# Reading a FliS minibinder one substitution at a time

The target is the flagellar secretion chaperone FliS from Erwiniaceae.

Target sequence: MYDNDTHGSYDYQSADLERQVATATPHQLVLIMFNGLMDELIRAKSHIQAKRYAQKAQSINRCIDILNALSSALNYEQGGELAKTLASLYDYCVRCLYEASHQLSVDKVSEVERLLGEIEAGWREMAQ

Starting minibinder: SKEWPFRQFAFFKEFVEEHKEEMDEELKEAIQSLLDIVLEYAKERGIDPEEGERKYNEVSELLQ

Structure prediction before any mutation:
């Protein structure tokens, strides 16, 4: 998975990401996971529009995996009300993504993207 | 940022208005808890607390 299908300016993009993860604080890891989630949401919309349904299912499943990982990362160490609140919102997003996948709805994926974007923005603000 | 609390209140006002008929109690409680956190953030930083409380109340009342 090191070829140039998703090539940016540099061919070491995956290596740079791995270095970022290796040196990231727990909070920075959550932000890295949000970036991956947003990328997969964009891919899922593209796959729906292009009628690439097997690839759409893979992208949606990856989104759901990332959301479950975010729930686990937030709940265990810093329990409390914030962690439970975010876990409930992520669970809602997972349910919406199952619906979006079934309905082949770009609009429902975009609704999830908007909600997660606001959650990510809040995460950035509270870290400062 | 001084804009963030008001953006959150506006976003969740629209979100709740769009989804209030289908929201279960767990989701309502989660959104209410998030609004409480956002309001506390604004108060702690002195970010326009009178207007913040007004916007908070607008959304919180929709959740009833």
């Amino acid at each position: 998975m090191y070829d140039n299908d998703t090539h940016g300016s540099y061919d070491y993009q995956s290596a740079d990401l791995e270095r970022q993860v290796a040196t990231a604080t727990p909070h920075q890891l959550v932000l890295i996971m949000f970036n991956g989630l947003m990328d997969e949401l964009i891919r899922a919309k593209s796959h729906i529009q292009a009628k690439r349904y097997a690839q759409k299912a893979q992208s949606i499943n990856r989104c759901i995996d990332i959301l479950n990982a975010l729930s686990s990362a937030l709940n265990y160490e810093q329990g409390g009300e914030l962690a439970k609140t975010l876990a409930s919102l992520y669970d809602y997003c997972v349910r919406c993504l199952y619906e979006a996948s079934h309905q082949l709805s770009v609009d429902k994926v975009s609704e999830v993207e908007r909600l997660l974007g606001e959650i990510e923005a809040g995460w950035r603000e509270m870290a400062q | 940022s001084k804009e963030w609390p008001f953006r959150q209140f506006a976003f969740f006002k629209e979100f709740v208005e769009e989804h209030k008929e289908e929201m279960d109690e767990e989701l309502k409680e989660a959104i209410q808890s998030l609004l409480d956190i956002v309001l506390e953030y604004a108060k702690e930083r002195g970010i326009d607390p009178e207007e913040g409380e007004r916007k908070y109340n607008e959304v919180s009342e929709l959740l009833q």

Every structure and outcome here is a computed prediction, with no measured affinity behind it.

## 1. F11V

The starting design, our first parent sequence, has no reliable placement on FliS, so its contacts are unknown. What happens when valine replaces F11 in its first helix?

Result: The mutant underperforms in silico, and F11 stays. Its placement is also uncertain, so contacts offer no explanation.

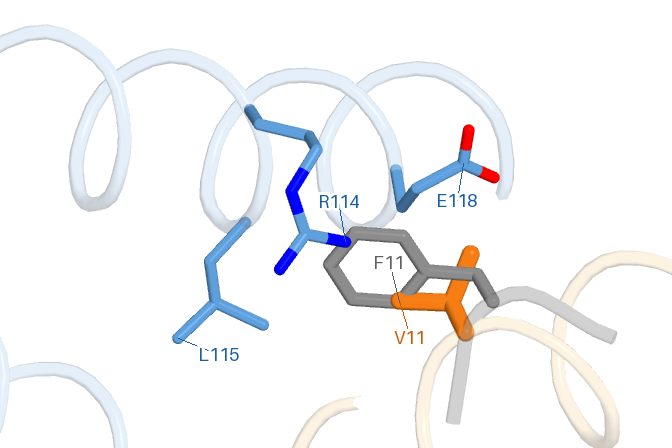
F11V near target R114, L115 and E118, with the old side chain gray, the new one orange and target residues blue. Each close-up shows one of several predicted models, with close polar atoms joined by dashes; some don't hold up in repeat predictions, and the text doesn't count them.

## 2. R45Q

R45, in the binder's second helix, likewise has no contacts we can trust. How does neutral glutamine compare?

Result: It outperforms arginine in silico and joins the parent sequence. Q45 makes no consistent contact with FliS, leaving the cause unclear.

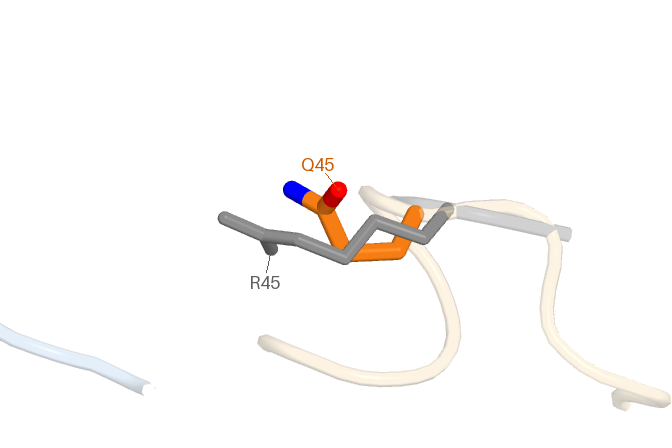
R45Q, with no target residue close enough to draw.

## 3. L34W

L34, in the binder's second helix, rests against target T85. What does a much larger tryptophan do here?

Result: The mutant far outperforms in silico and becomes the parent sequence. W34 reaches target L82, T85, L86, L89, I119, G122 and M126, while binder H19 gains a hydrogen bond to target E111. The broad indole ring probably fills a mostly hydrophobic pocket between target helices that leucine cannot span.

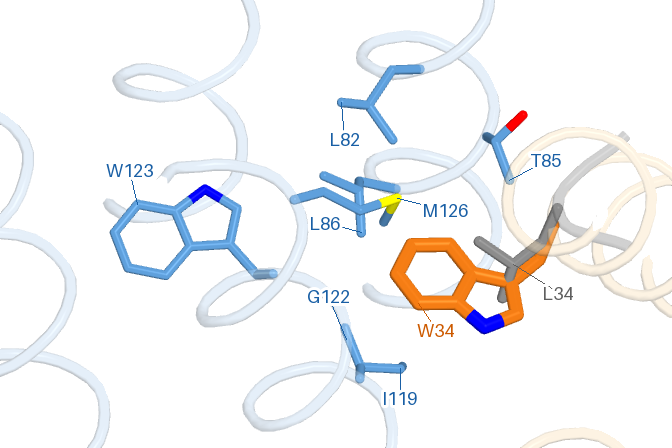
L34W among target L82, T85, L86, I119, G122, W123 and M126.

## 4. W34V

Binder W34 now lies between the target helices carrying L86 and I119. Can small, branched valine take its place?

Result: Valine underperforms heavily in silico, so W34 remains. The binder no longer has a dependable placement, suggesting that filling this pocket helps fix its position.

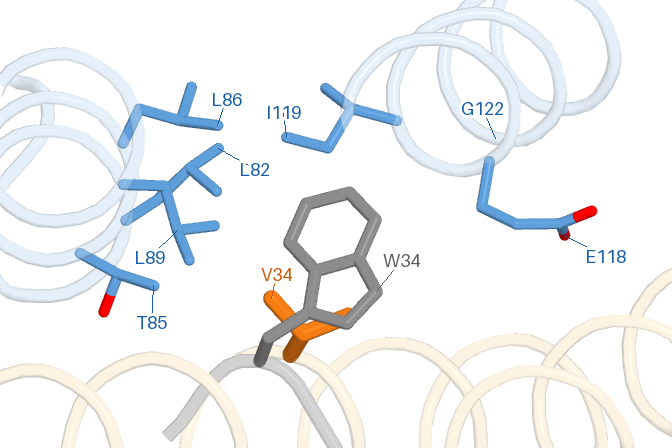
W34V among target L82, T85, L86, L89, E118, I119 and G122.

## 5. W34M

What if long, flexible methionine replaces binder W34 in the same hydrophobic pocket?

Result: This mutant underperforms in silico by a wide margin and is dropped. M34 touches only target T85, and binder S33 loses its hydrogen bond to that residue. Length apparently cannot replace the breadth of a ring.

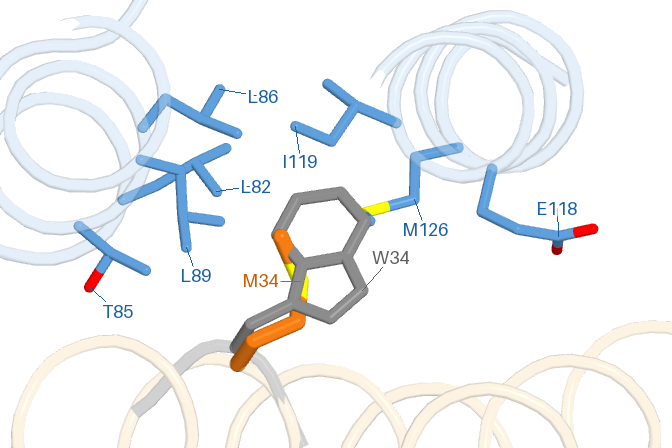
W34M among target L82, T85, L86, L89, E118, I119 and M126.

## 6. A30G

Binder A30, a helical turn from W34, sits against target L89. Does removing its methyl group matter?

Result: Glycine underperforms in silico, and alanine stays. G30 only grazes target T85, S88 and L89. Binder W34 loses contact with target L82 and L89, and binder S33 loses its bond to target T85. Lost packing and a more flexible helix may both contribute.

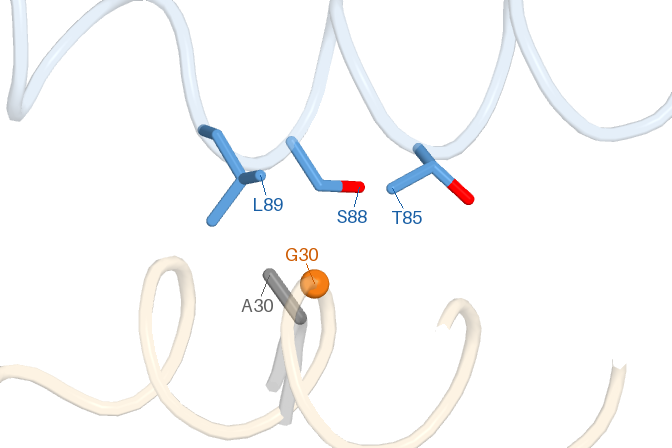
A30G beside target T85, S88 and L89.

## 7. D24A

D24, in the binder's loop, forms a salt bridge with target R95. How does alanine fare there?

Result: The substitution underperforms in silico and is set aside. A24 has no lasting target contact, so the missing charge pair is the likely cost.

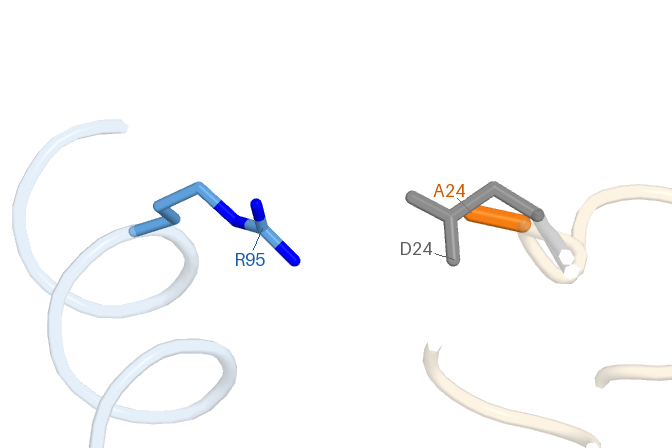
D24A beside target R95.

## 8. W34F

Binder W34 spans the pocket from target L82 across to I119 and G122. Will phenylalanine, a smaller aromatic, serve?

Result: It underperforms in silico, and W34 is kept. F34 still meets target L82, T85, L86, L89 and M126 but misses I119 and G122, suggesting that tryptophan's extra reach matters. Binder V38 gains contact with target M126, but hydrogen bonds from binder S1 and S33 to target E125 and T85 disappear.

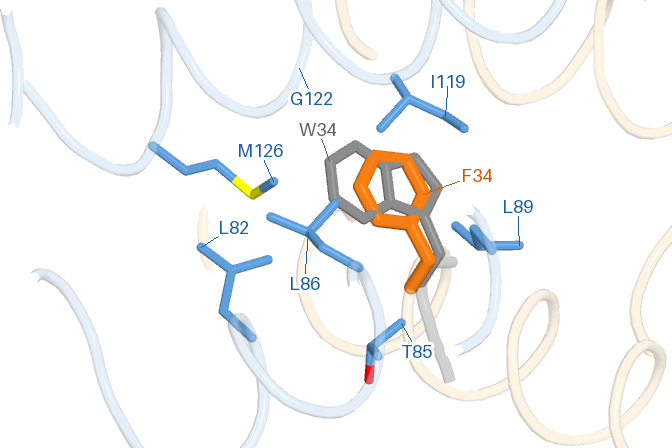
W34F among target L82, T85, L86, L89, I119, G122 and M126.

## 9. F15L

F15, in the binder's first helix, lies against target Y92 and L115. What follows from exchanging it for leucine?

Result: The mutant strongly underperforms in silico, so F15 stays. L15 touches target E111 instead, and binder S33 loses its hydrogen bond. New contacts, including a salt bridge from binder E14 to target R114, apparently cannot make up for the ring's packing.

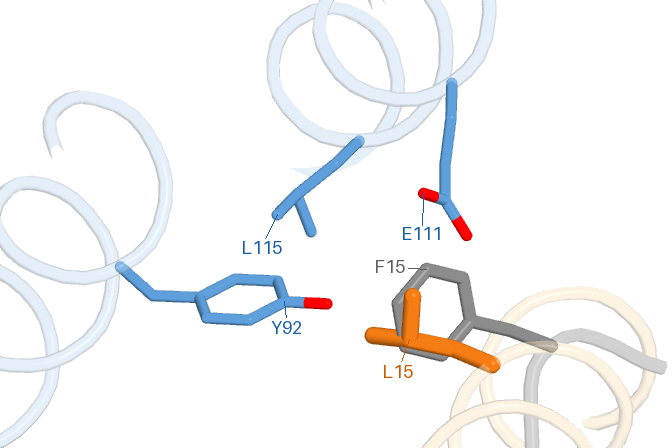
F15L near target Y92, E111 and L115.

## 10. F12V

F12, on the same binder helix, also contacts target L115. Is valine a match for it?

Result: Valine greatly underperforms in silico and is discarded. V12 has no stable target contact, and binder Q8, H19 and S33 lose hydrogen bonds, although binder E14 and Y41 gain polar contacts. The phenyl ring may help seat the wider interface.

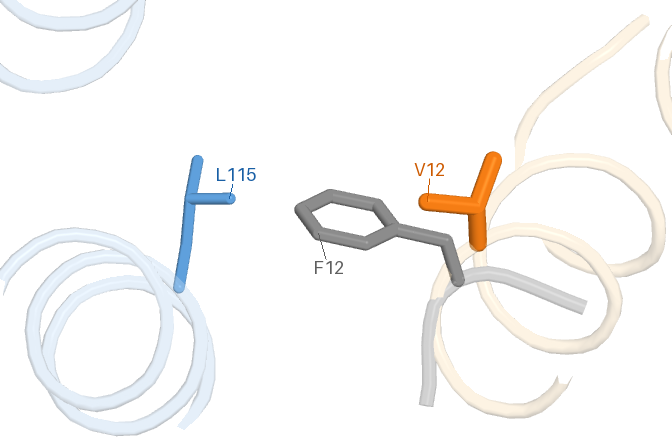
F12V beside target L115.

## 11. E18V

E18, in the binder's first helix, sits near target E111, another negative charge. What does uncharged valine change?

Result: The mutant performs about the same in silico, and E18 stays. V18 makes no persistent target contact. Any repulsion it relieves was perhaps minor.

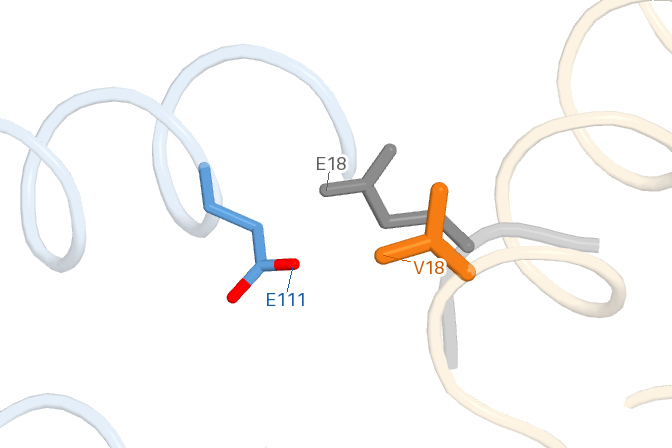
E18V beside target E111.

## 12. K20I

K20, in the binder's loop, has no regular partner on FliS. Does hydrophobic isoleucine make a difference?

Result: The mutant outperforms in silico and becomes the parent sequence. I20 has no regular partner either, so the contacts do not explain the gain.

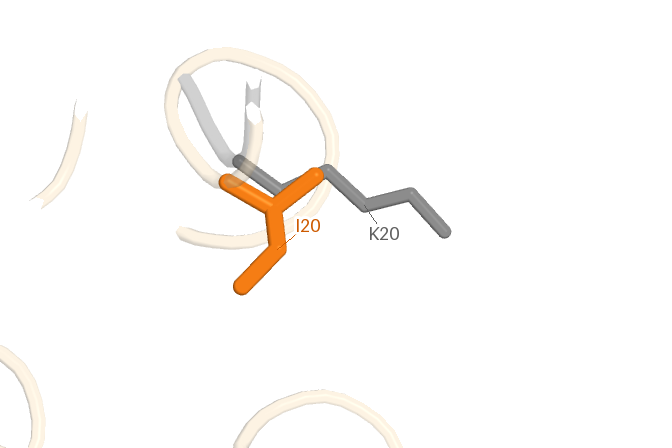
K20I, with no target residue near enough to show.

## 13. R7M

R7, in the binder's first helix, only brushes target E118. How does methionine compare?

Result: The two are roughly level in silico, so R7 remains. M7 brushes the same residue, suggesting that the charge contributes little. Binder Q45 gains a hydrogen bond to the backbone of target E125, without evident benefit.

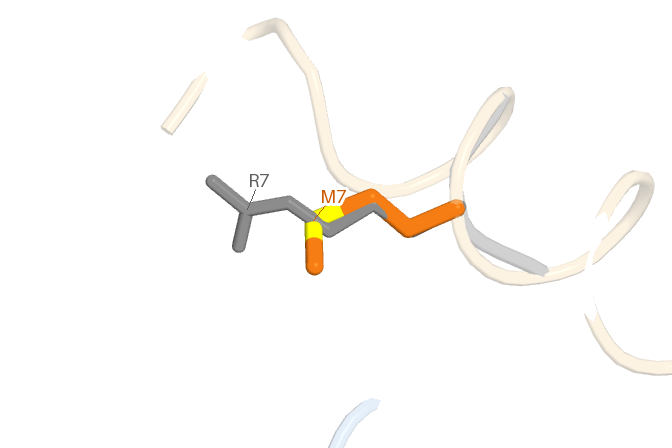
R7M, with no target residue within drawing range.

## 14. Y41V

Y41, in the binder's second helix, leans on target M126. What happens when it shrinks to valine?

Result: Little changes in silico, and the parent sequence keeps Y41. V41 still contacts target M126, so that packing seems not to require a ring. Binder Q45 again bonds to the backbone of target E125.

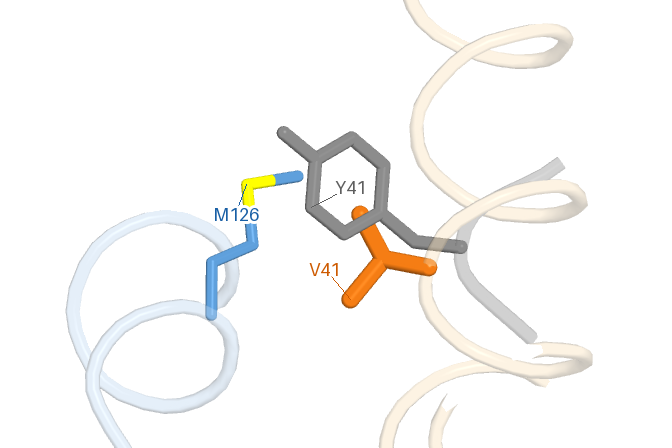
Y41V beside target M126.

## 15. H19N

H19, in the binder's first helix, both touches and hydrogen-bonds to target E111. Can asparagine do that job?

Result: It roughly ties in silico, and H19 is retained. N19 loses the packing but preserves the hydrogen bond, which may be the more useful interaction.

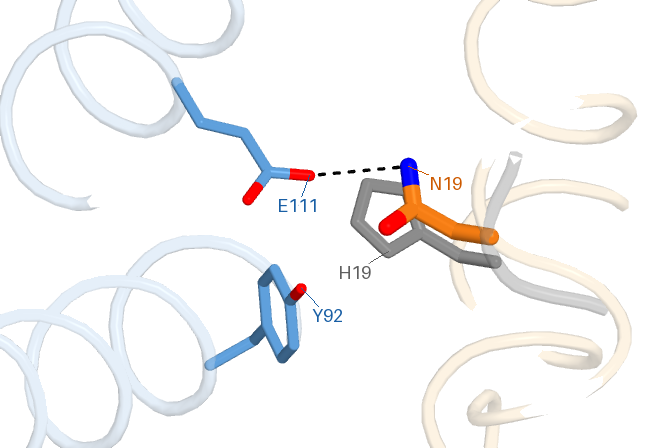
H19N near target Y92 and E111.

## 16. Q45K

Binder Q45 makes glancing contact with target E125. What does positively charged lysine do near this acid?

Result: Lysine underperforms in silico, so Q45 stays. K45 forms no steady contact with FliS. Binder I37 loses its packing against target E81, while binder W4 and Y41 gain contacts with target A121 and E125. Since arginine also trails glutamine, positive charge may be unwelcome here, though the contacts do not show why.

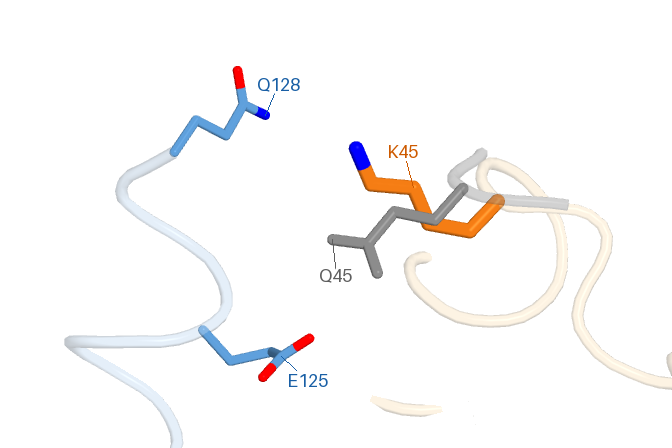
Q45K near target E125 and Q128.

## 17. F12Y

Binder F12 presses against target L115. What comes of adding a hydroxyl to make it tyrosine?

Result: The mutant underperforms sharply in silico, and F12 stays. Y12 still meets target L115, but binder H19 and S33 lose their hydrogen bonds and binder I37 leaves target E81. Together with valine's result, this suggests a snug site that needs a large ring without a polar tip.

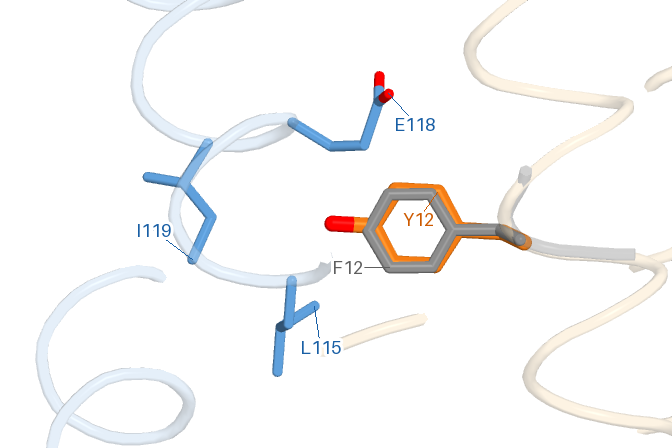
F12Y near target L115, E118 and I119.

## 18. E26A

E26, in the binder's second helix, lies close to the similarly charged target D91. How does the design respond to alanine?

Result: It underperforms in silico, so E26 is kept. A26 has no sustained target contact. The contacts do not explain the decline, since removing a like-charge pair would ordinarily be expected to help.

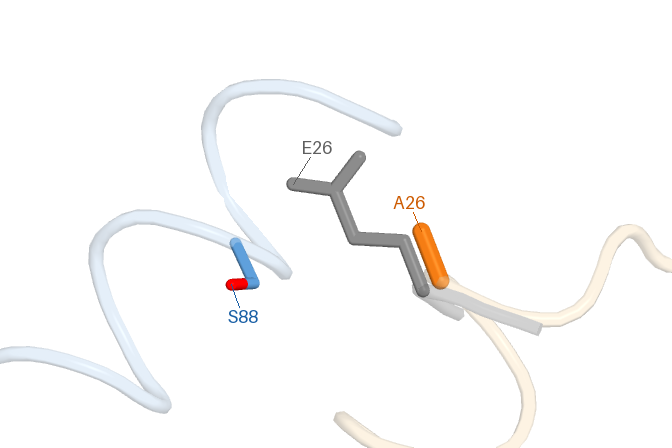
E26A beside target S88.

## 19. Y41M

Binder Y41 contacts target M126 through an aromatic side chain. What about flexible methionine instead?

Result: The mutant is about even with the parent sequence in silico and is not adopted. M41 maintains the contact, as valine does, so the position appears tolerant. Binder Q45 gains a bond to the backbone of target E125, while binder W4 loses contact with target M126.

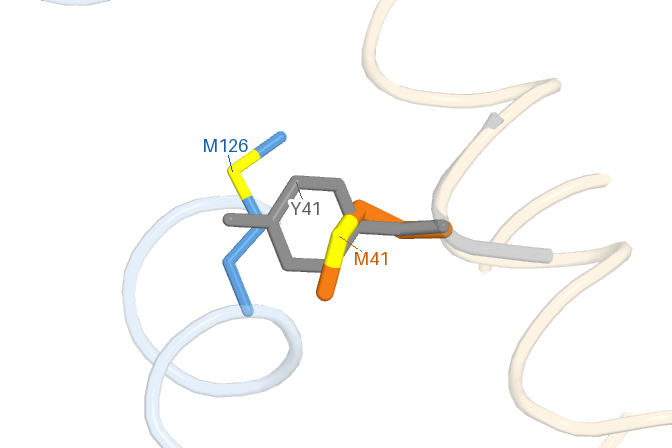
Y41M beside target M126.

## What FliS wants from a binder

The best design carries K20I, L34W and R45Q. It far outperforms the start in silico and has a confidently predicted interface.

Final sequence: SKEWPFRQFAFFKEFVEEHIEEMDEELKEAIQSWLDIVLEYAKEQGIDPEEGERKYNEVSELLQ

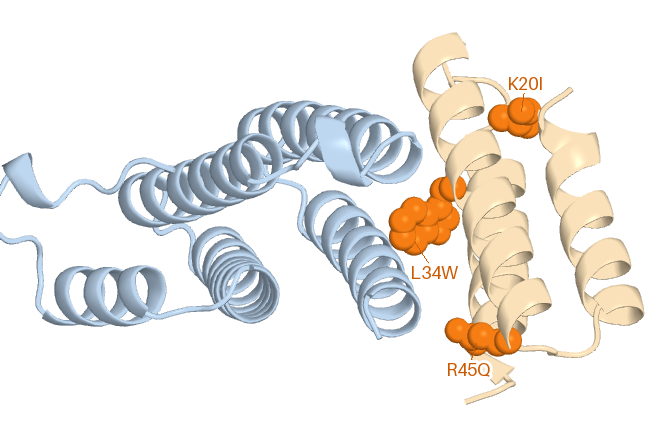
The final complex, with the target pale blue, the binder pale orange and side chains that differ from the start as orange spheres.

Above all, the predictions favor large aromatic side chains against the target's hydrophobic helical surface. Binder position 34 does best with tryptophan, which reaches from target L82, L86 and L89 across to I119, G122 and M126. Phenylalanine is preferred at binder position 12, against target L115, and at position 15, against target Y92 and L115.

Around this core, the predictions favor binder A30 against target L89 and binder D24 paired with target R95. They also prefer F11, which in the final model packs against target R114, L115 and E118. Binder I20, E26 and Q45 are favored for reasons the contacts leave open, while positions 7, 18, 19 and 41 tolerate the substitutions tried.

In the binder, the predictions argue against shrinking the core aromatics, adding a hydroxyl at position 12, placing glycine at 30, replacing the acids at 24 or 26 with alanine, or putting a positive charge at 45.